# Substitutions in a minibinder against a DUF465 domain-containing protein

The target is a DUF465 domain-containing protein from Rhodobacterales, and the sequence used may represent a single domain. The site centres on a helix bearing both charged and hydrophobic side chains, together with the loop that follows it. All structures and binding outcomes described here come from computation, not measurement.

Target sequence: MTRTPHRLADDFPGHRERLADLRRTDAHLARLAAEYDALNERIHLSEINVMPLEDLEEVQCRKERAALKDAIYATLTRAPA

Starting binder sequence: SLEERLDKLIEKIVLELAEKMGDQKPIDIYENEGKGDPPEERAEKILLRLLVYVRNIEDEDIREEYIKLAYEALRILRRIIEEKKAANQ

Backbone model:
């Protein structure tokens, strides 16, 4: 199995369509999502021991992933005009 | 050297993906990710973005092949990083 866990769309099941739309139309959201995807991949590589992270680095990466998720959620739940 | 092997493998991945997918994105990743960073940090950023790209490929044969090549490149990168750490000890 090569599927990466914690995929962004799976974290926001009630917002899948809006997430997909904003990735195409909102440069700020697209940047946050790209950063999340790259960081999530780096964490996954550590979990499967292809590119291990040191303990402190792993903690920091997981905190950053959570912060990116929160920023994305704030954008997804912003009231439309 | 390990550095030459890494560089050649990354170039192979980028050029073959661009051709097989008919898509400029792998070349854009190669040219733009990690500009100004030390070579190992740049290679890591390029390979991470290539992996994100590859995991979304629908063709299973292409996806599996290029995931394996990307992992091979990352293992070479890991050896380079580990050898430089040992040299500094």
């Amino acid at each position: 199995m090569t599927r990466t866990p914690h995929r962004l769309a799976d974290d926001f099941p009630g917002h899948r369509e809006r997430l997909a739309d904003l990735r195409r139309t909102d440069a700020h959201l697209a940047r946050l999502a790209a950063e999340y995807d790259a960081l999530n991949e780096r964490i996954h590589l550590s979990e499967i021991n292809v590119m291990p992270l040191e303990d402190l680095e792993e903690v920091q990466c997981r905190k950053e992933r959570a912060a990116l998720k929160d920023a994305i959620y704030a954008t997804l739940t912003r009231a439309p005009a | 050297s390990l550095e030459e092997r890494l560089d050649k493998l990354i170039e192979k991945i980028v050029l073959e993906l661009a051709e097989k997918m008919g898509d400029q994105k792998p070349i854009d990743i190669y040219e733009n990710e990690g500009k100004g960073d030390p070579p190992e940090e740049r290679a890591e950023k390029i390979l991470l973005r290539l992996l994100v790209y590859v995991r979304n490929i629908e063709d299973e044969d292409i996806r599996e092949e290029y995931i394996k090549l990307a992992y091979e490149a990352l293992r070479i990168l890991r050896r380079i990083i580990e050898e430089k750490k040992a040299a500094n000890q």

The 89-residue binder engages the target through helix 3, with contacts from Glu44 to Asn56, and helix 4, with contacts from Tyr71 to Lys85. Each step modifies the parent sequence, meaning the best design so far, and is compared with it. Substitutions are carried forward only where stated.

Step 1. Y71R, R75K and L77F alter helix 4, where Tyr71 rests on target Leu45 and Ile48, while Arg75 and Leu77 graze target Val50 and Met51, respectively. Predicted affinity decreases sharply. The variant cannot be placed reliably, possibly because a charge at position 71 suits its hydrophobic partners poorly.

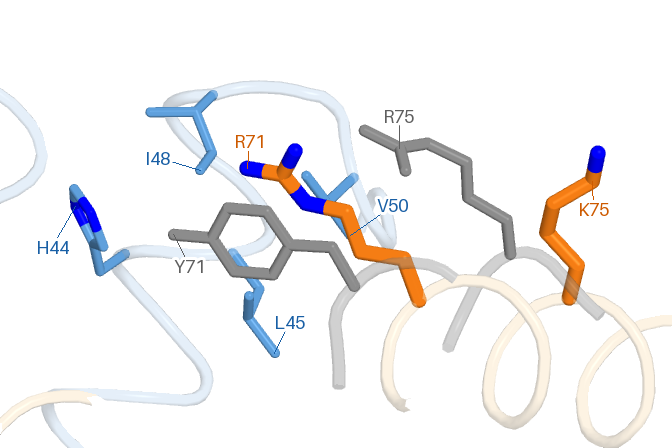
Y71R and R75K near target Leu45, Ile48 and Val50, with old side chains gray, new ones orange and target residues blue. Here and below, any dashes link polar atoms that lie close in one sampled model; only those that persist from model to model count as bonds in the text.

Step 2. I67T, K68N and L74F also lie in helix 4. Of the original residues, only Leu74 makes steady contact, with target Leu45, Val50 and Met51. The combination is predicted to be beneficial and becomes the parent sequence. Phe74 lies against target Leu45 and Met51, binder Arg75 and Leu77 settle onto target Val50 and Met51, and binder Arg49 gains a hydrogen bond to the target Ala34 backbone. The ring may fill the hydrophobic patch better, although its contribution is not isolated.

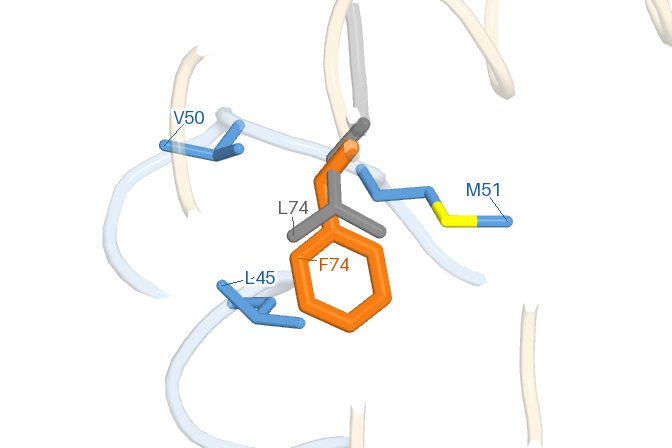
L74F beside target Leu45, Val50 and Met51.

Step 3. L48D, R55N and Y71V span both helices. Leu48 contacts target Glu41 and Arg42, Arg55 forms a salt bridge with target Glu41 and a hydrogen bond with target Thr4, and Tyr71 covers target Leu45, Ile48 and Val50. The set is predicted to diminish binding greatly. The binder shifts, putting Asp48, Asn55 and Val71 against target Ala27, Arg23 and Ala34, respectively, probably because several anchors disappear together.

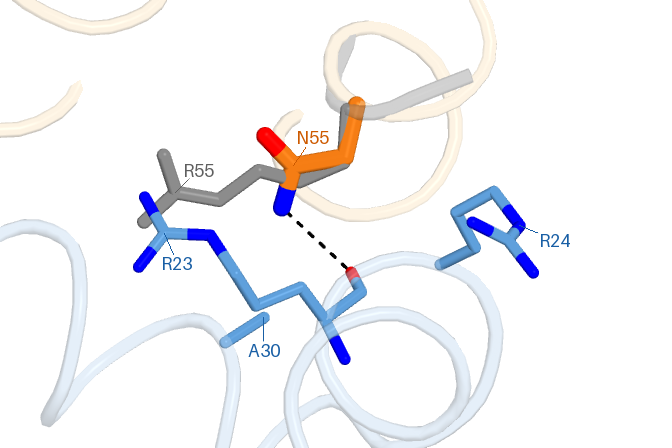
R55N near target Arg23, Arg24 and Ala30, with the parent overlaid on the variant's pose.

Step 4. L51V shortens a leucine touching target Glu41 and Leu45, and Y71K replaces the ring over target Leu45, Ile48 and Val50. The pair is predicted to be strongly deleterious. No dependable binding mode emerges, plausibly because both substitutions reduce the nonpolar cover of target Leu45.

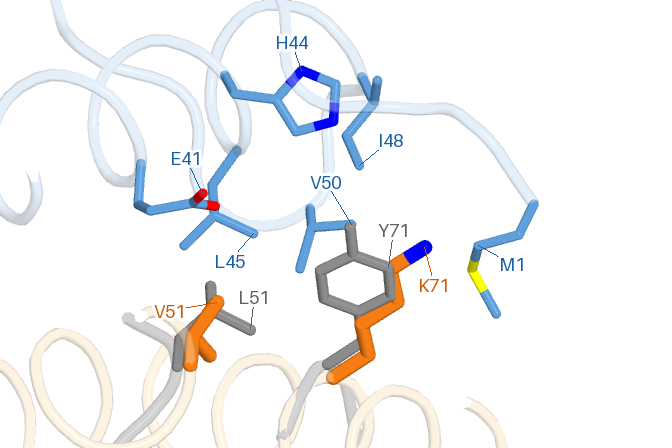
Y71K and L51V with target Glu41, Leu45, Ile48 and Val50.

Step 5. R55Y, R75K and R78N replace three arginines. Arg55 engages target Thr4 and Glu41, Arg75 touches target Val50, and Arg78 hydrogen-bonds to the target Asn49 backbone while lying across Met51 and Pro52. A large decrease in predicted affinity follows. Tyr55 bonds to target Arg7 instead, Lys75 keeps target Val50, and Asn78 reaches only target Met51. The lost salt bridge and backbone bond are likely contributors.

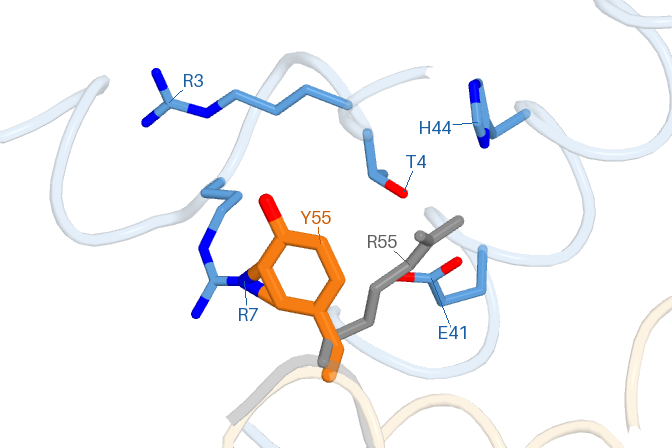
R55Y among target Thr4, Arg7 and Glu41.

Step 6. R49L and R78K exchange the arginines bonded to the backbones of target Ala34 and Asn49, respectively. Predicted affinity decreases. Leu49 finds no steady partner, Lys78 stays on target Met51 and Pro52 without the hydrogen bond, and binder Leu77 leaves target Met51. Lysine may preserve arginine's packing here but not its bonding geometry.

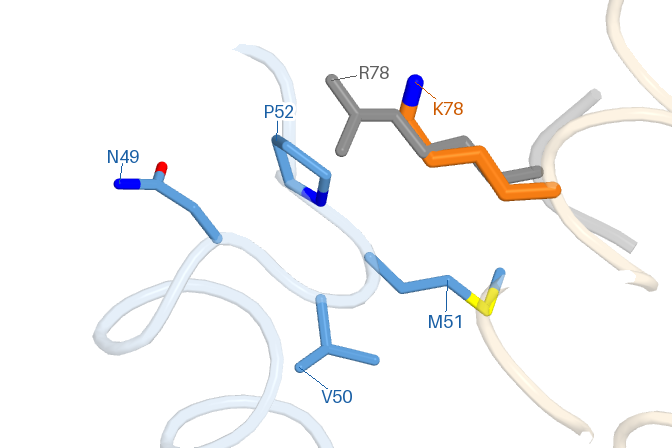
R78K beside target Asn49, Val50, Met51 and Pro52.

Step 7. K25E in helix 2 and T67I in helix 4 change residues with no persistent target contact. The pair is predicted to be neutral and is not retained. Neither new residue engages the target. Binder Arg49 loses its bond to target Ala34, suggesting that this bond, like Thr67, matters little.

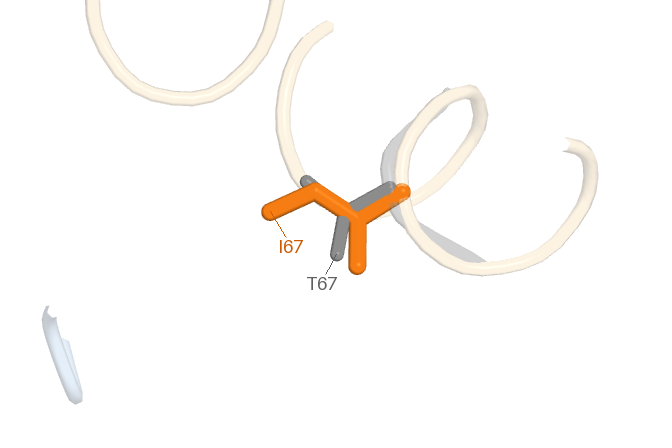
T67I, with no target residue near enough to draw.

Step 8. F74I, R75W and L77A alter the residues covering target Leu45, Val50 and Met51. Together they are predicted to diminish binding severely. The binder's position becomes uncertain, perhaps because smaller side chains at 74 and 77 leave gaps that tryptophan cannot fill.

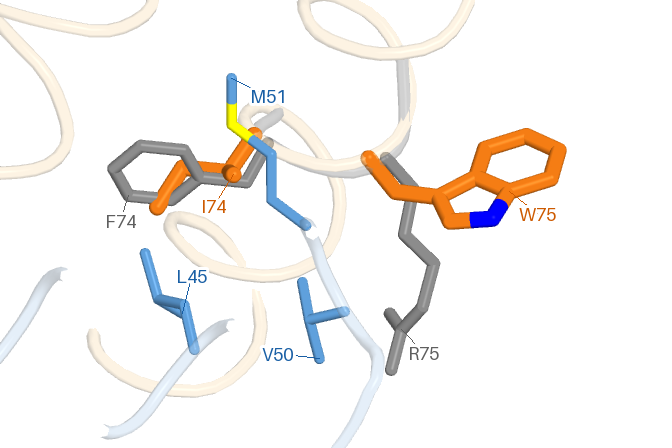
R75W and F74I overlaid on the parent's pose, near target Leu45, Val50 and Met51.

Step 9. R49L, V52I and F74W affect Arg49 on target Ala34, Val52 on target Asp37, and Phe74 on target Leu45 and Met51. The predicted effect is deleterious. Ile52 adds target Ala38 and Glu41, and Trp74 adds target Val50, but Leu49 is again unengaged. Binder Arg55 and Leu77 lose packing, and binder Lys85 loses its salt bridge to target Glu54. The added bulk may displace these other contacts.

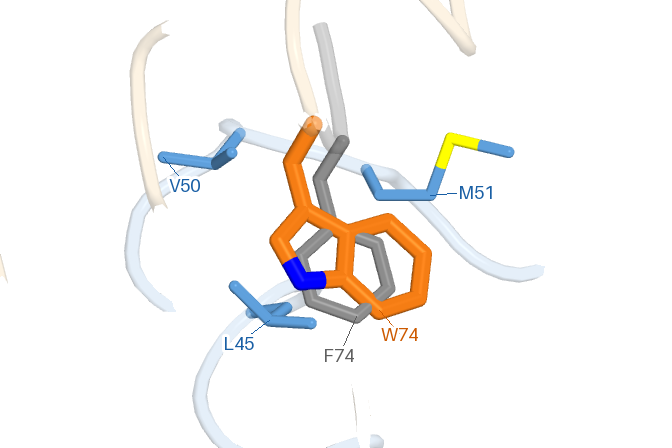
F74W with target Leu45, Val50 and Met51.

Step 10. L48M, L51P and R75P replace the two leucines lying along target Glu41, Arg42 and Leu45, and the arginine on target Val50. Predicted affinity decreases steeply. No trustworthy complex is obtained, consistent with proline disrupting backbone hydrogen bonds in both interface helices.

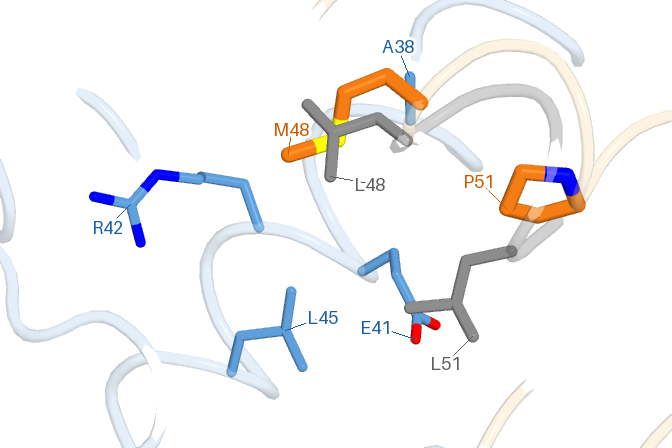
L48M and L51P near target Glu41, Arg42 and Leu45.

Step 11. L48F and L51I keep both positions hydrophobic. Both leucines touch target Glu41, with Leu48 also on target Arg42 and Leu51 on target Leu45. The pair is predicted to be highly deleterious. Phe48 moves onto target Arg42 and Leu45, Ile51 keeps only target Glu41, and binder Arg55 trades its Thr4 bond and Glu41 packing on the target for contact with Pro5. Shape appears to matter beyond hydrophobicity.

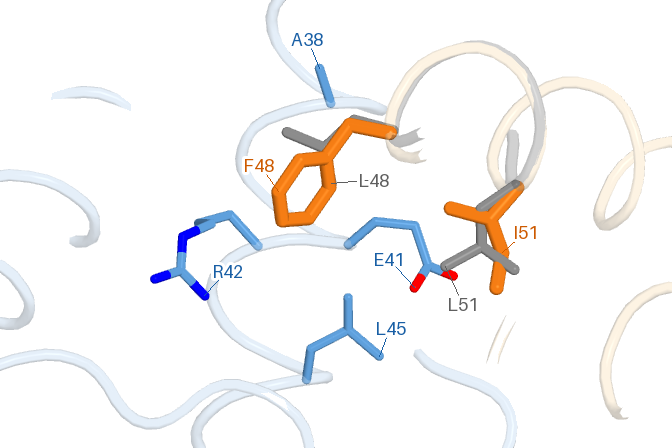
L48F and L51I beside target Glu41, Arg42 and Leu45.

Step 12. L48Q makes the residue on target Glu41 and Arg42 polar, while F74L removes the ring from target Leu45 and Met51. Predicted affinity decreases greatly, and no reliable placement is found. Because the starting design docks with Leu74, glutamine at 48 is the likelier cause of the lost pose.

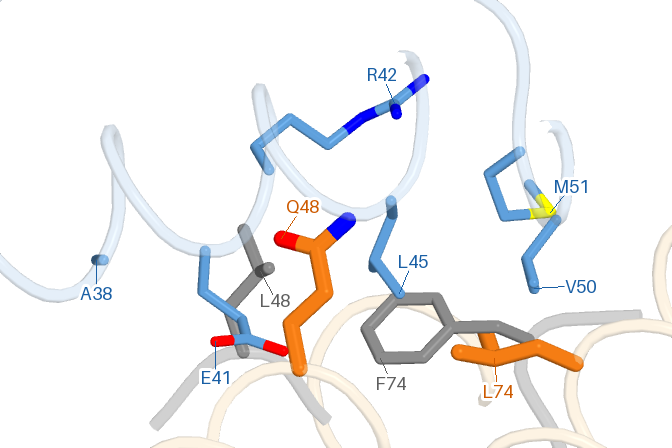
F74L and L48Q with target Glu41, Arg42, Leu45 and Met51.

Step 13. L48P and R78N replace the leucine on target Glu41 and Arg42 and the arginine on target Asn49, Met51 and Pro52. They are predicted to diminish binding sharply. The interface is unresolved, but proline may distort helix 3, and asparagine is probably too short for the backbone bond.

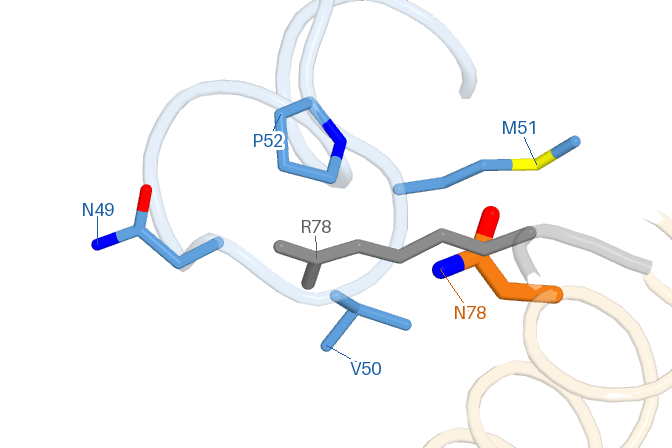
R78N near target Asn49, Met51 and Pro52.

Step 14. V52A trims the residue touching target Asp37, and A70V enlarges a helix 4 residue without steady target contact. The predicted effect is strongly deleterious. With no credible pose, contacts cannot explain the result; either lost packing or crowding within the binder is possible.

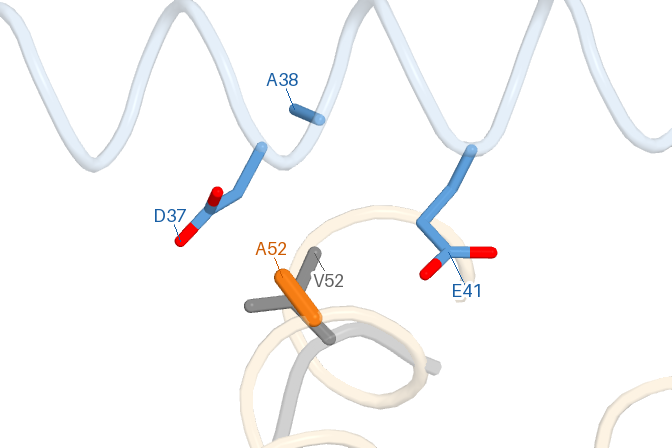
V52A beside target Asp37, Ala38 and Glu41.

Step 15. L51M, R55L and F74Y change Leu51 on target Glu41 and Leu45, Arg55 on target Thr4 and Glu41, and Phe74 on target Leu45 and Met51. Predicted affinity decreases by a wide margin. The new residues at 51 and 55 touch only target Glu41, Tyr74 adds target Val50, and binder Arg49, Arg75 and Arg78 each lose an interaction. As in steps 3 and 5, removing the salt bridge to target Glu41 is a plausible cause.

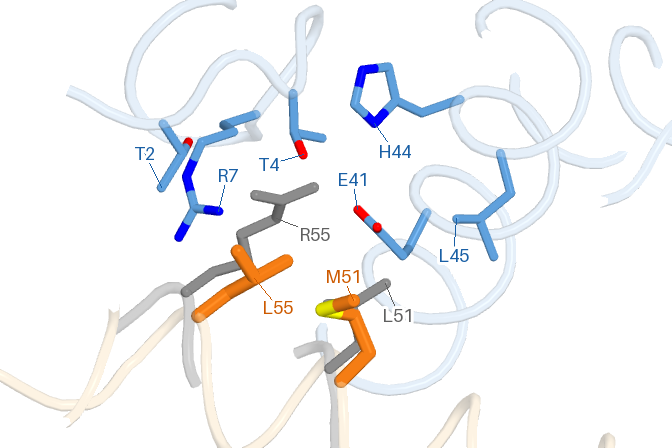
R55L and L51M among target Thr4, Glu41 and Leu45.

Step 16. G22K changes a loop residue with no steady target contact, and R49F replaces the helix 3 arginine on target Ala34. The pair is predicted to boost binding and is carried into the parent sequence. Phe49 spreads across target Arg31, Ala34, Glu35 and Ala38, while Lys22 stays unengaged. Binder Glu33 gains a salt bridge with target Arg31, and binder Arg55 loses its bond to target Thr4. The small alanines probably leave a shallow nonpolar surface that suits a ring, though G22K may also contribute.

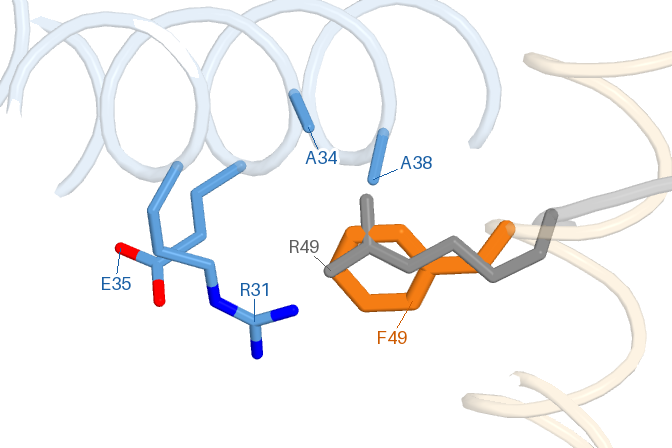
R49F with target Arg31, Ala34, Glu35 and Ala38.

Step 17. F49H replaces that ring on target Arg31, Ala34, Glu35 and Ala38, and I57S alters a loop residue lacking steady contact. Predicted affinity decreases sharply. His49 only brushes target Ala38, and the salt bridge to target Arg31 disappears. Histidine may be too small and polar for this surface.

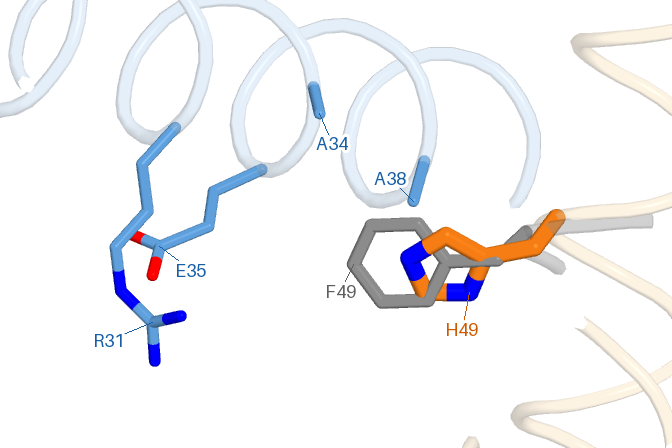
F49H near target Arg31, Ala34, Glu35 and Ala38.

Step 18. F49H is combined with Y53I and R55Y. Phe49 covers the target Ala34 patch, Tyr53 has no steady partner, and Arg55 touches target Pro5 and pairs with target Glu41. The set is predicted to be severely deleterious. His49 again skims target Ala38, Tyr55 turns to target Arg7, and the salt bridges to target Arg31 and Glu41 are lost. The weaknesses inferred in steps 5 and 17 seem to recur.

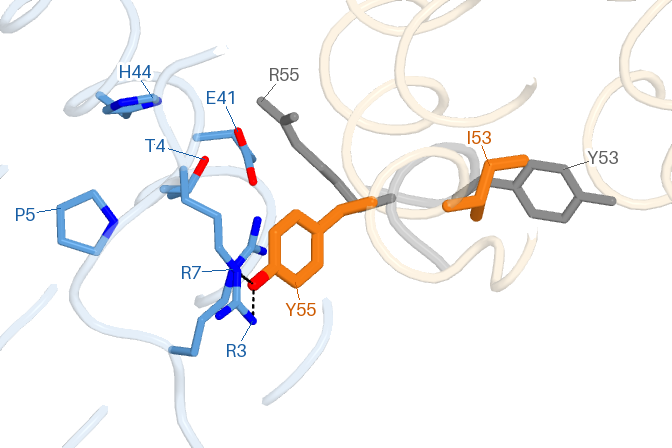
R55Y and Y53I among target Pro5, Arg7 and Glu41.

The best design is that of step 16, carrying G22K, R49F, I67T, K68N and L74F. Its predicted binding is far better than that of the starting design, and its interface is modelled with confidence.

Final binder sequence: SLEERLDKLIEKIVLELAEKMKDQKPIDIYENEGKGDPPEERAEKILLFLLVYVRNIEDEDIREEYTNLAYEAFRILRRIIEEKKAANQ

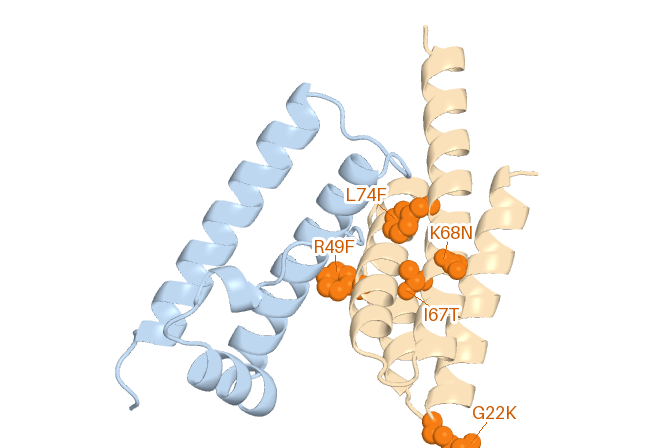
The final complex, with the target pale blue, the binder pale orange and side chains that differ from the start as orange spheres.

The predictions favor a binder that covers two nonpolar patches with aromatic rings: Phe49 over target Ala34 and Ala38, and Tyr71 and Phe74 over target Leu45, Ile48 and Met51. Between them, Leu48, Leu51 and Val52 supply aliphatic side chains fitted to the target helix, while Arg75 and Leu77 cover target Val50 and Met51. Arginine is favored at 55 to pair with target Glu41 and at 78 to reach the target Asn49 backbone. Binder Glu33, Glu44 and Lys85 add salt bridges to target Arg31, Arg42 and Glu54, respectively.

The predictions disfavor prolines in the interface helices, polar residues at 48, histidine or leucine at 49, positive charge at 71, and reshaping of the aliphatic cluster. Since every step combines substitutions, these preferences for individual positions remain inferences.